# Substitutions in a minibinder against an archaeal deaminase

The binder covers a surface of a Nanoarchaeota archaeon deaminase where an exposed strand runs beside a helix, with basic side chains along one flank. Two binder helices and their connecting loop lie across it. All structures and binding outcomes here are computational estimates, and none has been measured.

Target sequence: MTDEQLMEKAIEQAHKSNEPLKCGAVIAKNGDILAKAFNSQRDSNDATAHAEIKAIRGAAQLLGNKNLTDCVIYCTSEPRVMCLGAIAFADIRKIVIGSTLSEITSDDNHIDIDVDYFVSKLPRKIEVIKGFLKGECDKINKV

Starting binder, 83 residues: DEEDEKALDEFFKTPDGKEFFYSLEAYAEYVDLDDKEFAKTVVRTGVERIEERAKKKGGKLSKRLKRALSSFLEEMIEEKMKQ

Co-folded model of the target and the binder:
């Protein structure tokens, strides 16, 4: 599958969310989807049930490996600091992002640490692509 | 198939088989299994993980067990998709 098709699958996931801020995530290896998830913090009684966290946990379980070095994560919205930490600990080397934090209208749990700042503090490089299918991703959370 | 079921039962009694079964249950809790094409990738990846683990231990996954595992994964995923 192409990057566009993979982000489209993440967008489909986001639309399944019942959260005020809807997020979708896909993890792929060599263009093959390993995990797709949407955020479910209230439905799961789990403040950490972000799309990225669920996708990382799923991909690791499927591969039987905590390290996702050869995987790419596709996020409809820029990951928050908790999820950036999880991505880094999972050894993911590429993040494809739709909407950036400046495009998110609800900010109840905002932590002012963007992806560029976070990655700049890591001992290894993570490739970050922002604004991928931005128009489609921005529509997910529009009123 | 009775011989496939026997091979599958023996596999799931092993530590690797128990770990694999637990991983699949956890996977289903985190991941949306929403279409058949995605399900095929999941089945292939799951079987490849078991084959890789067996090679590291100096063994090989029998053709019978590989077939039985693929059928088991397909059934498990189809049941999950109905929920």
């Amino acid at each position: 599958m192409t990057d566009e098709q993979l982000m489209e699958k993440a967008i489909e996931q986001a639309h399944k969310s019942n959260e005020p801020l809807k997020c979708g995530a896909v993890i792929a290896k060599n263009g093959d989807i390993l995990a797709k998830a949407f955020n479910s913090q209230r439905d799961s009684n789990d403040a950490t049930a972000h799309a990225e966290i669920k996708a990382i946990r799923g991909a690791a379980q499927l591969l039987g490996n905590k390290n996702l070095t050869d995987c790419v994560i596709y996020c409809t919205s820029e990951p928050r600091v908790m999820c950036l930490g999880a991505i880094a600990f999972a050894d993911i080397r590429k993040i494809v992002i739709g909407s950036t934090l400046s495009e998110i209208t609800s900010d109840d749990n905002h932590i002012d640490i963007d992806v560029d700042y976070f990655v700049s503090k890591l001992p290894r490089k993570i490739e970050v692509i922002k604004g991928f299918l931005k128009g489609e991703c921005d529509k997910i959370n529009k009123v | 198939d009775e011989e496939d079921e026997k091979a599958l039962d023996e596999f799931f009694k092993t530590p690797d088989g128990k770990e694999f079964f637990y991983s699949l249950e956890a996977y289903a809790e985190y991941v949306d299994l929403d279409d058949k094409e995605f399900a095929k990738t999941v089945v292939r990846t799951g079987v490849e993980r078991i084959e890789e683990r067996a090679k590291k231990k100096g063994g090989k996954l029998s053709k019978r067990l590989k077939r039985a595992l693929s059928s088991f994964l397909e059934e498990m995923i189809e049941e999950k998709m109905k929920q």

Each mutant is built from and compared with the working design, the best so far. Residues belong to the binder unless marked as the target's.

## Mutant 1

Predicted affinity after Thr45 to Tyr and Glu52 to Arg: improved. On the third helix, Thr45 touches only target Leu62, whereas tyrosine also reaches target Leu34 and Leu63 and hydrogen-bonds to target Asp32. Position 52, previously unengaged, gains a hydrogen bond to the target Leu63 backbone. Either could help, and both enter the working design.

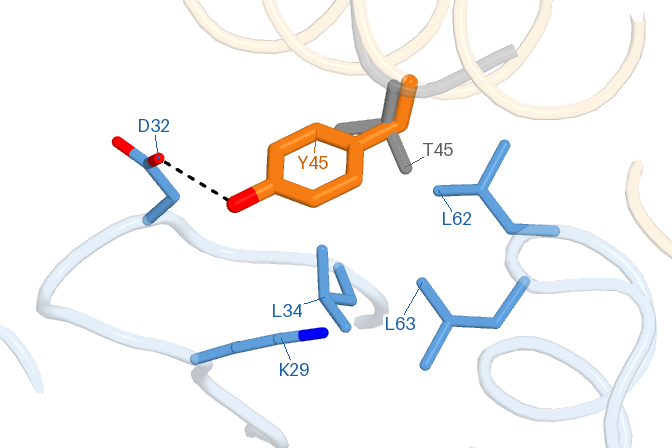
Thr45 to Tyr near target Asp32, Leu34, Leu62 and Leu63, with the old side chain gray, the new orange and the target blue. Each close-up shows one of several predicted models, with close polar atoms joined by dashes; the text follows the consensus of the predictions, so the two can differ.

## Mutant 2

Tyr27 to Phe with Tyr45 to His is predicted to be affinity-reducing. On the second helix, Phe27 still lies against target Gly58 and Leu62 but lacks the hydroxyl that bonds to the target Leu34 backbone. His45 keeps the bond to target Asp32 but loses target Leu63. Either loss may matter.

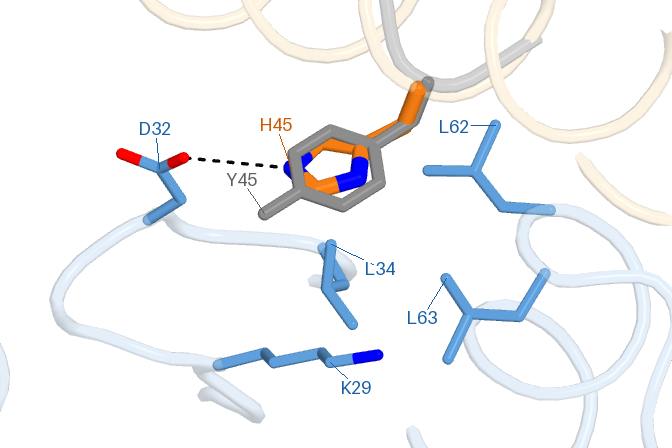
Tyr45 to His near target Asp32, Leu34 and Leu62.

## Mutant 3

The binder bearing Tyr30 to Phe and Arg49 to Tyr is predicted to engage much less tightly. Phe30 preserves the packing on target Lys54, Arg57 and Gly58. Tyr49 gives up arginine's contact with target Leu63 and its hydrogen bond to the target Gln61 backbone, while Ser23 stops packing on that glutamine. Position 49 is the likelier cause.

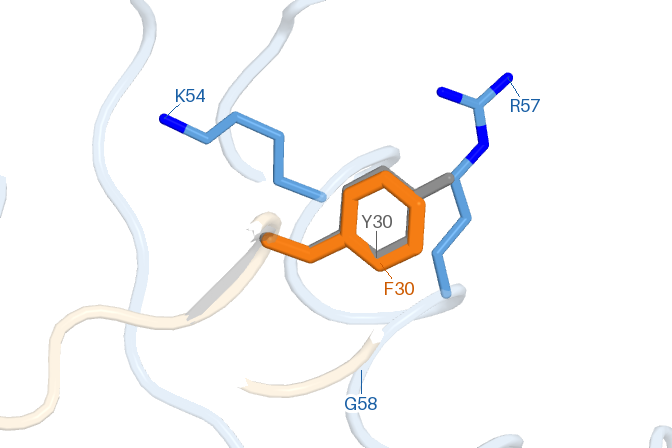
Tyr30 to Phe near target Lys54, Arg57 and Gly58.

## Mutant 4

The Tyr27 to Thr variant is predicted to be a far weaker binder. It cannot be placed reliably on the target. Threonine is probably too short to bridge the target's strand and helix as tyrosine does.

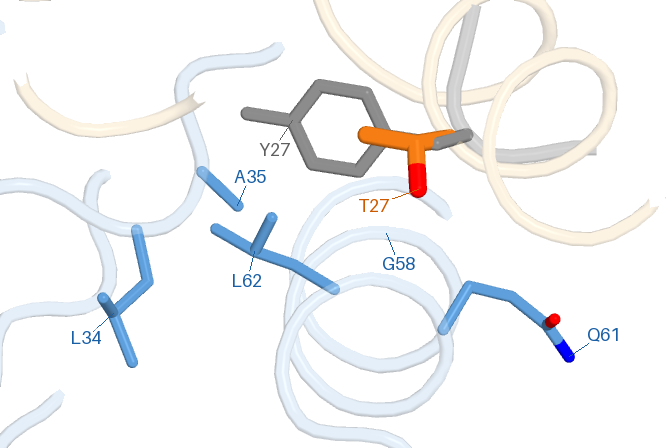
Tyr27 to Thr near target Leu34, Gly58 and Leu62.

## Mutant 5

With Phe38 to His, modelled engagement persists essentially unchanged. The smaller ring, on the third helix, keeps target Ile33 and Lys36 but leaves target Leu34 and Ala35, and Asp34 loses its bond to target Gln13. These losses appear tolerable, but Phe38 stays.

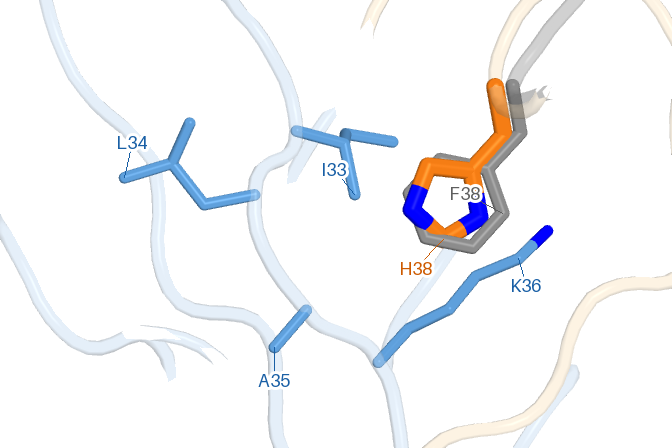
Phe38 to His beside target Ile33 through Lys36.

## Mutant 6

For Tyr27 to Trp with Tyr45 to Phe, computed binding is judged far worse. Trp27 retains tyrosine's contacts, but Val31 leaves target Gly58 and Asp34 nears the like-charged target Glu12, suggesting that the larger ring displaces the loop. Phe45 adds packing on target Lys29 but cannot hydrogen-bond to target Asp32, so blame may be shared.

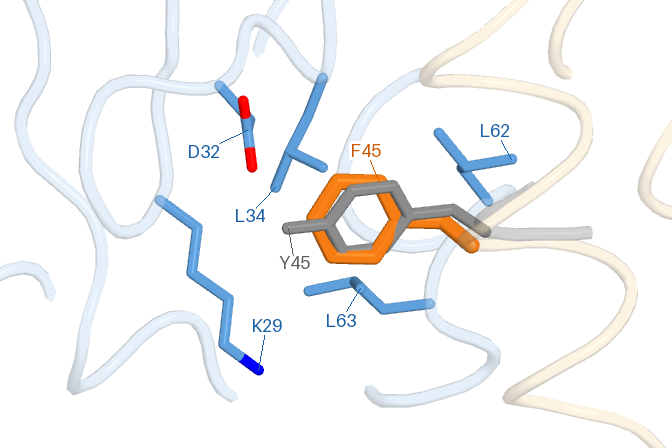
Tyr45 to Phe near target Lys29, Asp32 and Leu62.

## Mutant 7

Predicted affinity after Tyr27 to His and Tyr30 to Ile: reduced. His27 keeps the bond to the target Leu34 backbone, so that bond alone seems insufficient. Ile30 and Val31 both lose target Gly58, and Asp34 again approaches target Glu12, hinting at a poorer fit.

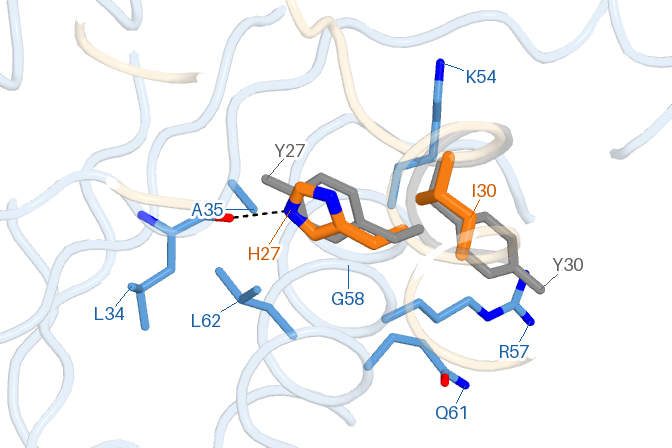
Tyr27 to His and Tyr30 to Ile near target Leu34, Arg57 and Gly58.

## Mutant 8

Arg44 to Lys with Arg49 to Lys is predicted to be strongly affinity-reducing. Lys44 keeps the salt bridge to target Asp32, and Lys49 keeps arginine's contacts at the end of the target helix. Only Ser23's packing on target Gln61 disappears, which hardly explains so large a drop. Arginine's broad, flat tip may matter beyond its charge.

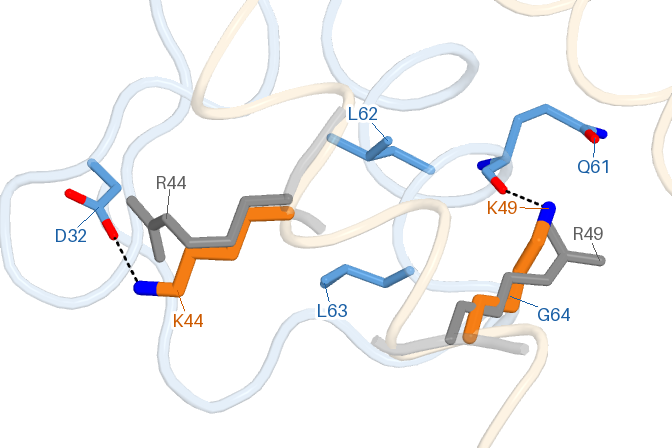
Arg44 to Lys and Arg49 to Lys near target Asp32 and Gln61 through Gly64.

## Mutant 9

The binder bearing Tyr45 to Leu and Arg52 to Asn is expected to engage about as tightly as the working design. Leu45 touches only target Leu62, Asn52 drops the bond to target Leu63, and Phe38 leaves target Ala35. The contacts do not explain this tolerance. Neither substitution is kept.

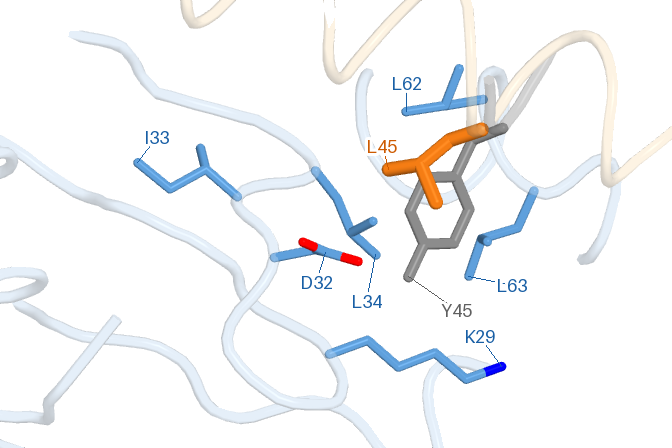
Tyr45 to Leu near target Asp32, Leu34 and Leu62.

## Mutant 10

The Asp34 to Asn variant is the weaker binder by prediction. This loop aspartate hydrogen-bonds to target Gln13 and forms salt bridges with target Lys16 and Lys36. Neutral asparagine manages only a hydrogen bond to the latter, and Phe38 loses target Ala35. The basic flank appears to favor negative charge.

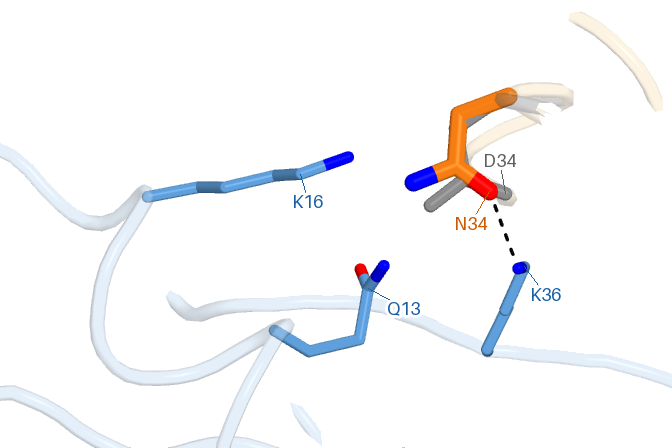
Asp34 to Asn near target Gln13, Lys16 and Lys36.

## Mutant 11

With Leu33 to Val, modelled engagement strengthens. Neither side chain has a lasting target contact, so any effect is presumably indirect, perhaps through the loop's shape. Val33 joins the working design.

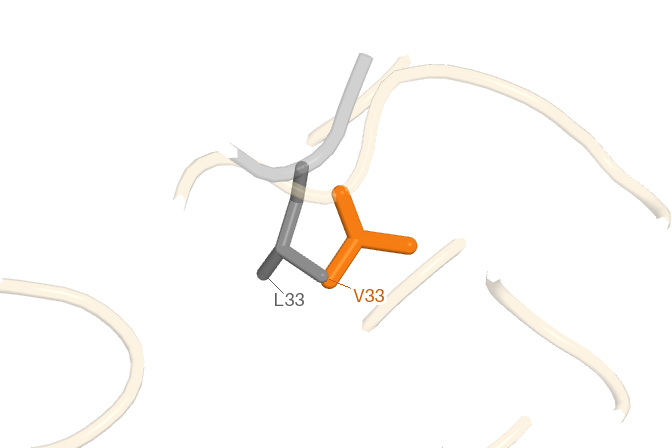
Leu33 to Val, with no target residue close enough to draw.

## Mutant 12

For Phe38 to His with Val42 to Ile, computed binding is judged roughly equivalent. His38 again keeps only target Ile33 and Lys36, and Ile42, like valine, merely grazes target Leu62. Arg53 gains a bond to the target Gly64 backbone without net benefit. Neither substitution is kept.

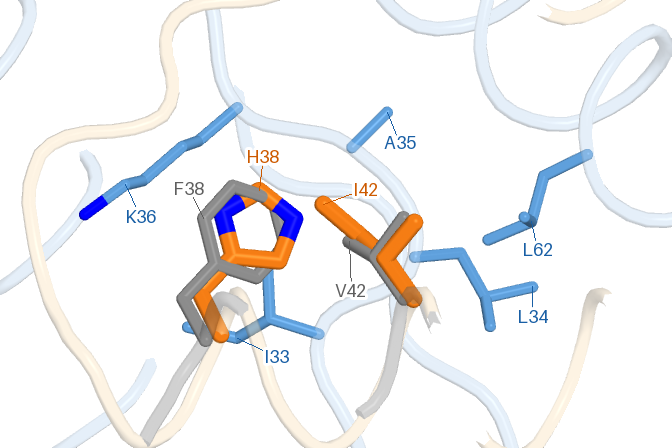
Phe38 to His and Val42 to Ile near target Ile33, Lys36 and Leu62.

## Mutant 13

Predicted affinity after Arg49 to Tyr and Arg64 to Lys: sharply reduced. Position 64, on the fourth helix, stays unengaged. Tyr49 packs on target Leu63 and Gly64, but the bond to target Gln61 and Ser23's packing there both vanish. That packing is lost whenever Arg49 is replaced, suggesting that arginine steadies this corner.

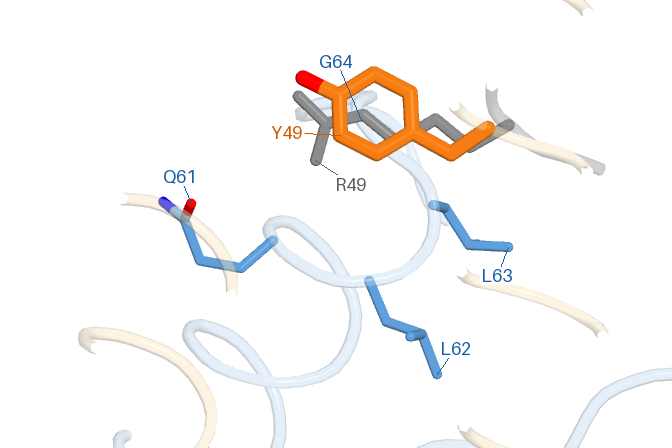
Arg49 to Tyr beside target Gln61 through Gly64.

## Mutant 14

Val31 to Ser is predicted to be about affinity-neutral. This loop position keeps target Ala35 and trades packing on target Gly58 for a hydrogen bond to the target Lys36 backbone, plausibly an even exchange. Val31 stays.

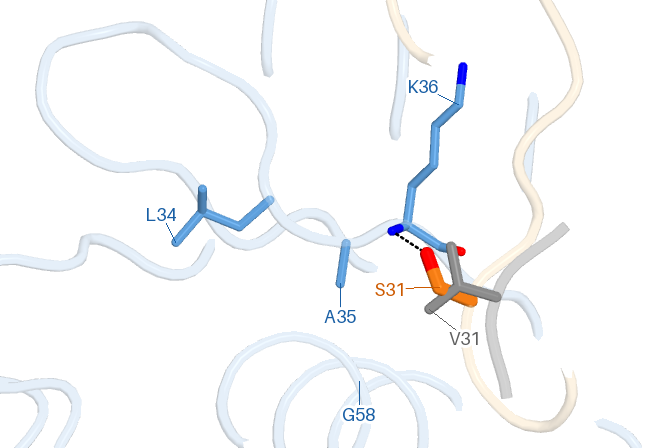
Val31 to Ser near target Ala35, Lys36 and Gly58.

## Mutant 15

The binder bearing Phe38 to His and Thr41 to Asn is predicted to engage more tightly. His38 now keeps all of phenylalanine's packing and bonds to the target Leu34 backbone. Asn41 retains threonine's contact with target Asp32 and bonds to the target Ile33 backbone, while Asp35 gains a salt bridge to target Lys9. Since His38 alone is neutral, the gain may need Asn41, or both polar groups pairing with the exposed strand. Both are carried forward.

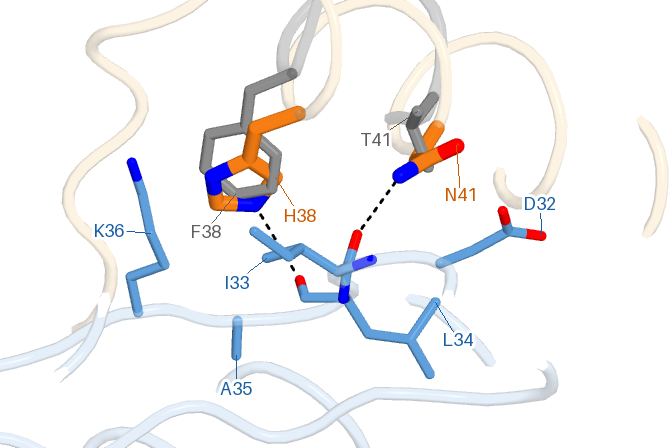
Phe38 to His and Thr41 to Asn along target Asp32 through Lys36.

## Mutant 16

The Ala26 to Glu, Tyr30 to Leu variant is the stronger binder by prediction. Alanine only rests against target Gln61, whereas glutamate adds a hydrogen bond to it and a salt bridge to target Arg57. Leu30 preserves the packing on target Lys54 and Arg57. The charge pair is a plausible cause, though not isolated. Both enter the working design.

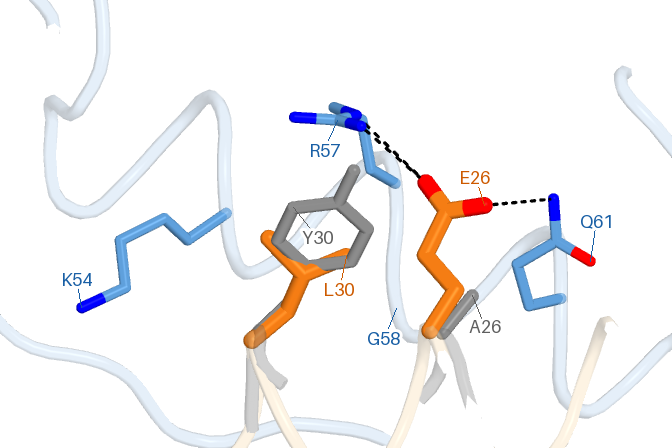
Ala26 to Glu and Tyr30 to Leu near target Lys54, Arg57 and Gln61.

## Mutant 17

With Leu30 to Ile and Arg44 to Phe, modelled engagement wanes. Ile30 keeps leucine's contacts, but Phe44 leaves the target and forfeits the salt bridge to target Asp32. That is the visible cost, although isoleucine's branching may also suit the helix less well.

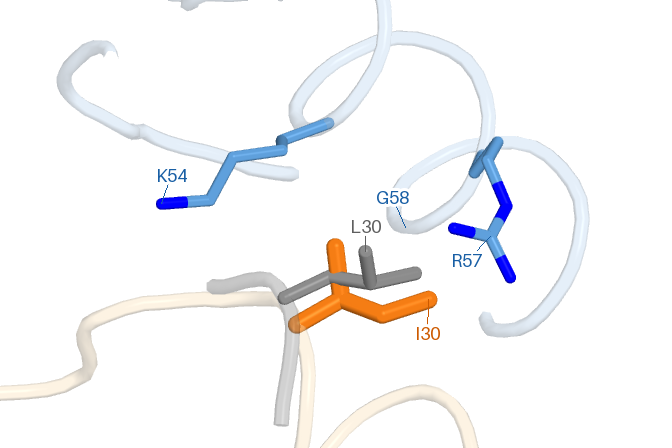
Leu30 to Ile near target Lys54, Arg57 and Gly58.

## Mutant 18

For Val31 to Leu with His38 to Gly, computed binding is judged far worse. No dependable bound arrangement emerges. Leucine may crowd valine's space between target Ala35 and Gly58, while glycine removes the ring covering the strand and may loosen the third helix.

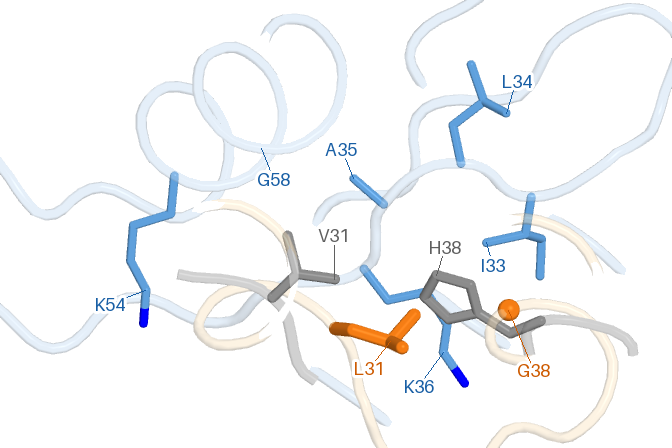
Val31 to Leu and His38 to Gly, laid onto the earlier design's pose, near target Ile33 through Lys36 and Gly58.

## Mutant 19

Predicted affinity after Arg52 to Ala: essentially unchanged. Alanine loses the bond to the target Leu63 backbone, which therefore seems dispensable, as mutant 9 also suggests. Arg52 stays.

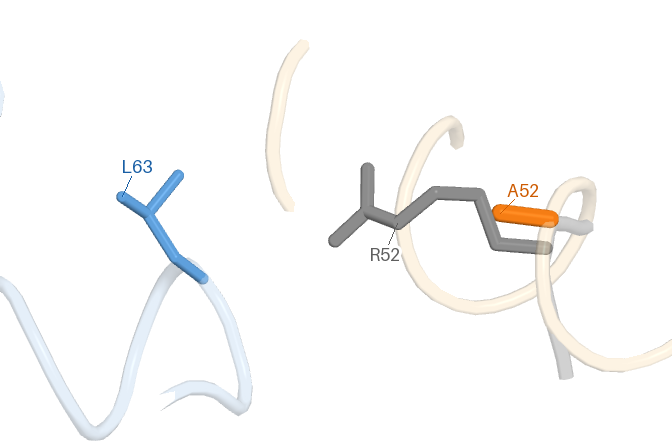
Arg52 to Ala near target Leu63.

## What the target wants

The best design is mutant 16, carrying Glu26, Leu30, Val33, His38, Asn41, Tyr45 and Arg52. Its modelled interface is confident, and it is predicted to bind far better than the start.

Final sequence: DEEDEKALDEFFKTPDGKEFFYSLEEYAELVDVDDKEHAKNVVRYGVERIERRAKKKGGKLSKRLKRALSSFLEEMIEEKMKQ

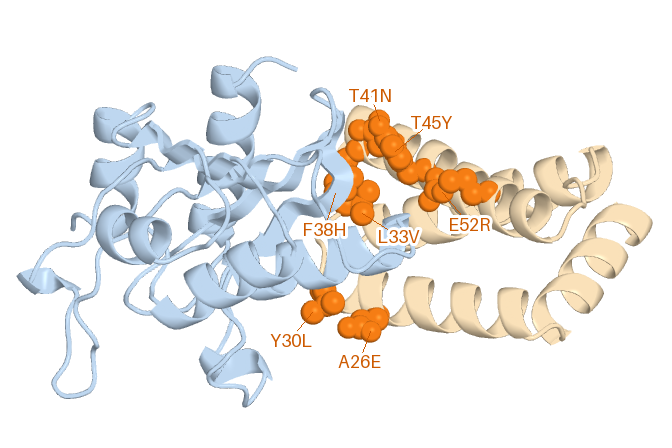
The final complex, with the target pale blue, the binder pale orange and side chains that differ from the start as orange spheres.

The predictions favor Tyr27 bridging the target's strand and helix, and Arg49 at that helix's end. Every mutant replacing either fares worse, though only Tyr27 is changed alone. Along the strand they favor a ring at 38, best as histidine paired with Asn41, a small side chain at 31, and Arg44 opposite target Asp32.

Acidic residues suit the target's basic groups: Asp32, Asp34 and Asp35 in the loop, and Glu26 facing target Arg57. Leucine serves at 30, and valine is preferred to leucine at 33. Tyr45 covers the target's leucines, though leucine there is tolerated alongside Asn52, and positions 42 and 52 appear permissive.

The predictions argue against shrinking or enlarging Tyr27, neutralizing Asp34, exchanging both Arg44 and Arg49 for lysine, or enlarging position 31 while stripping the ring from 38.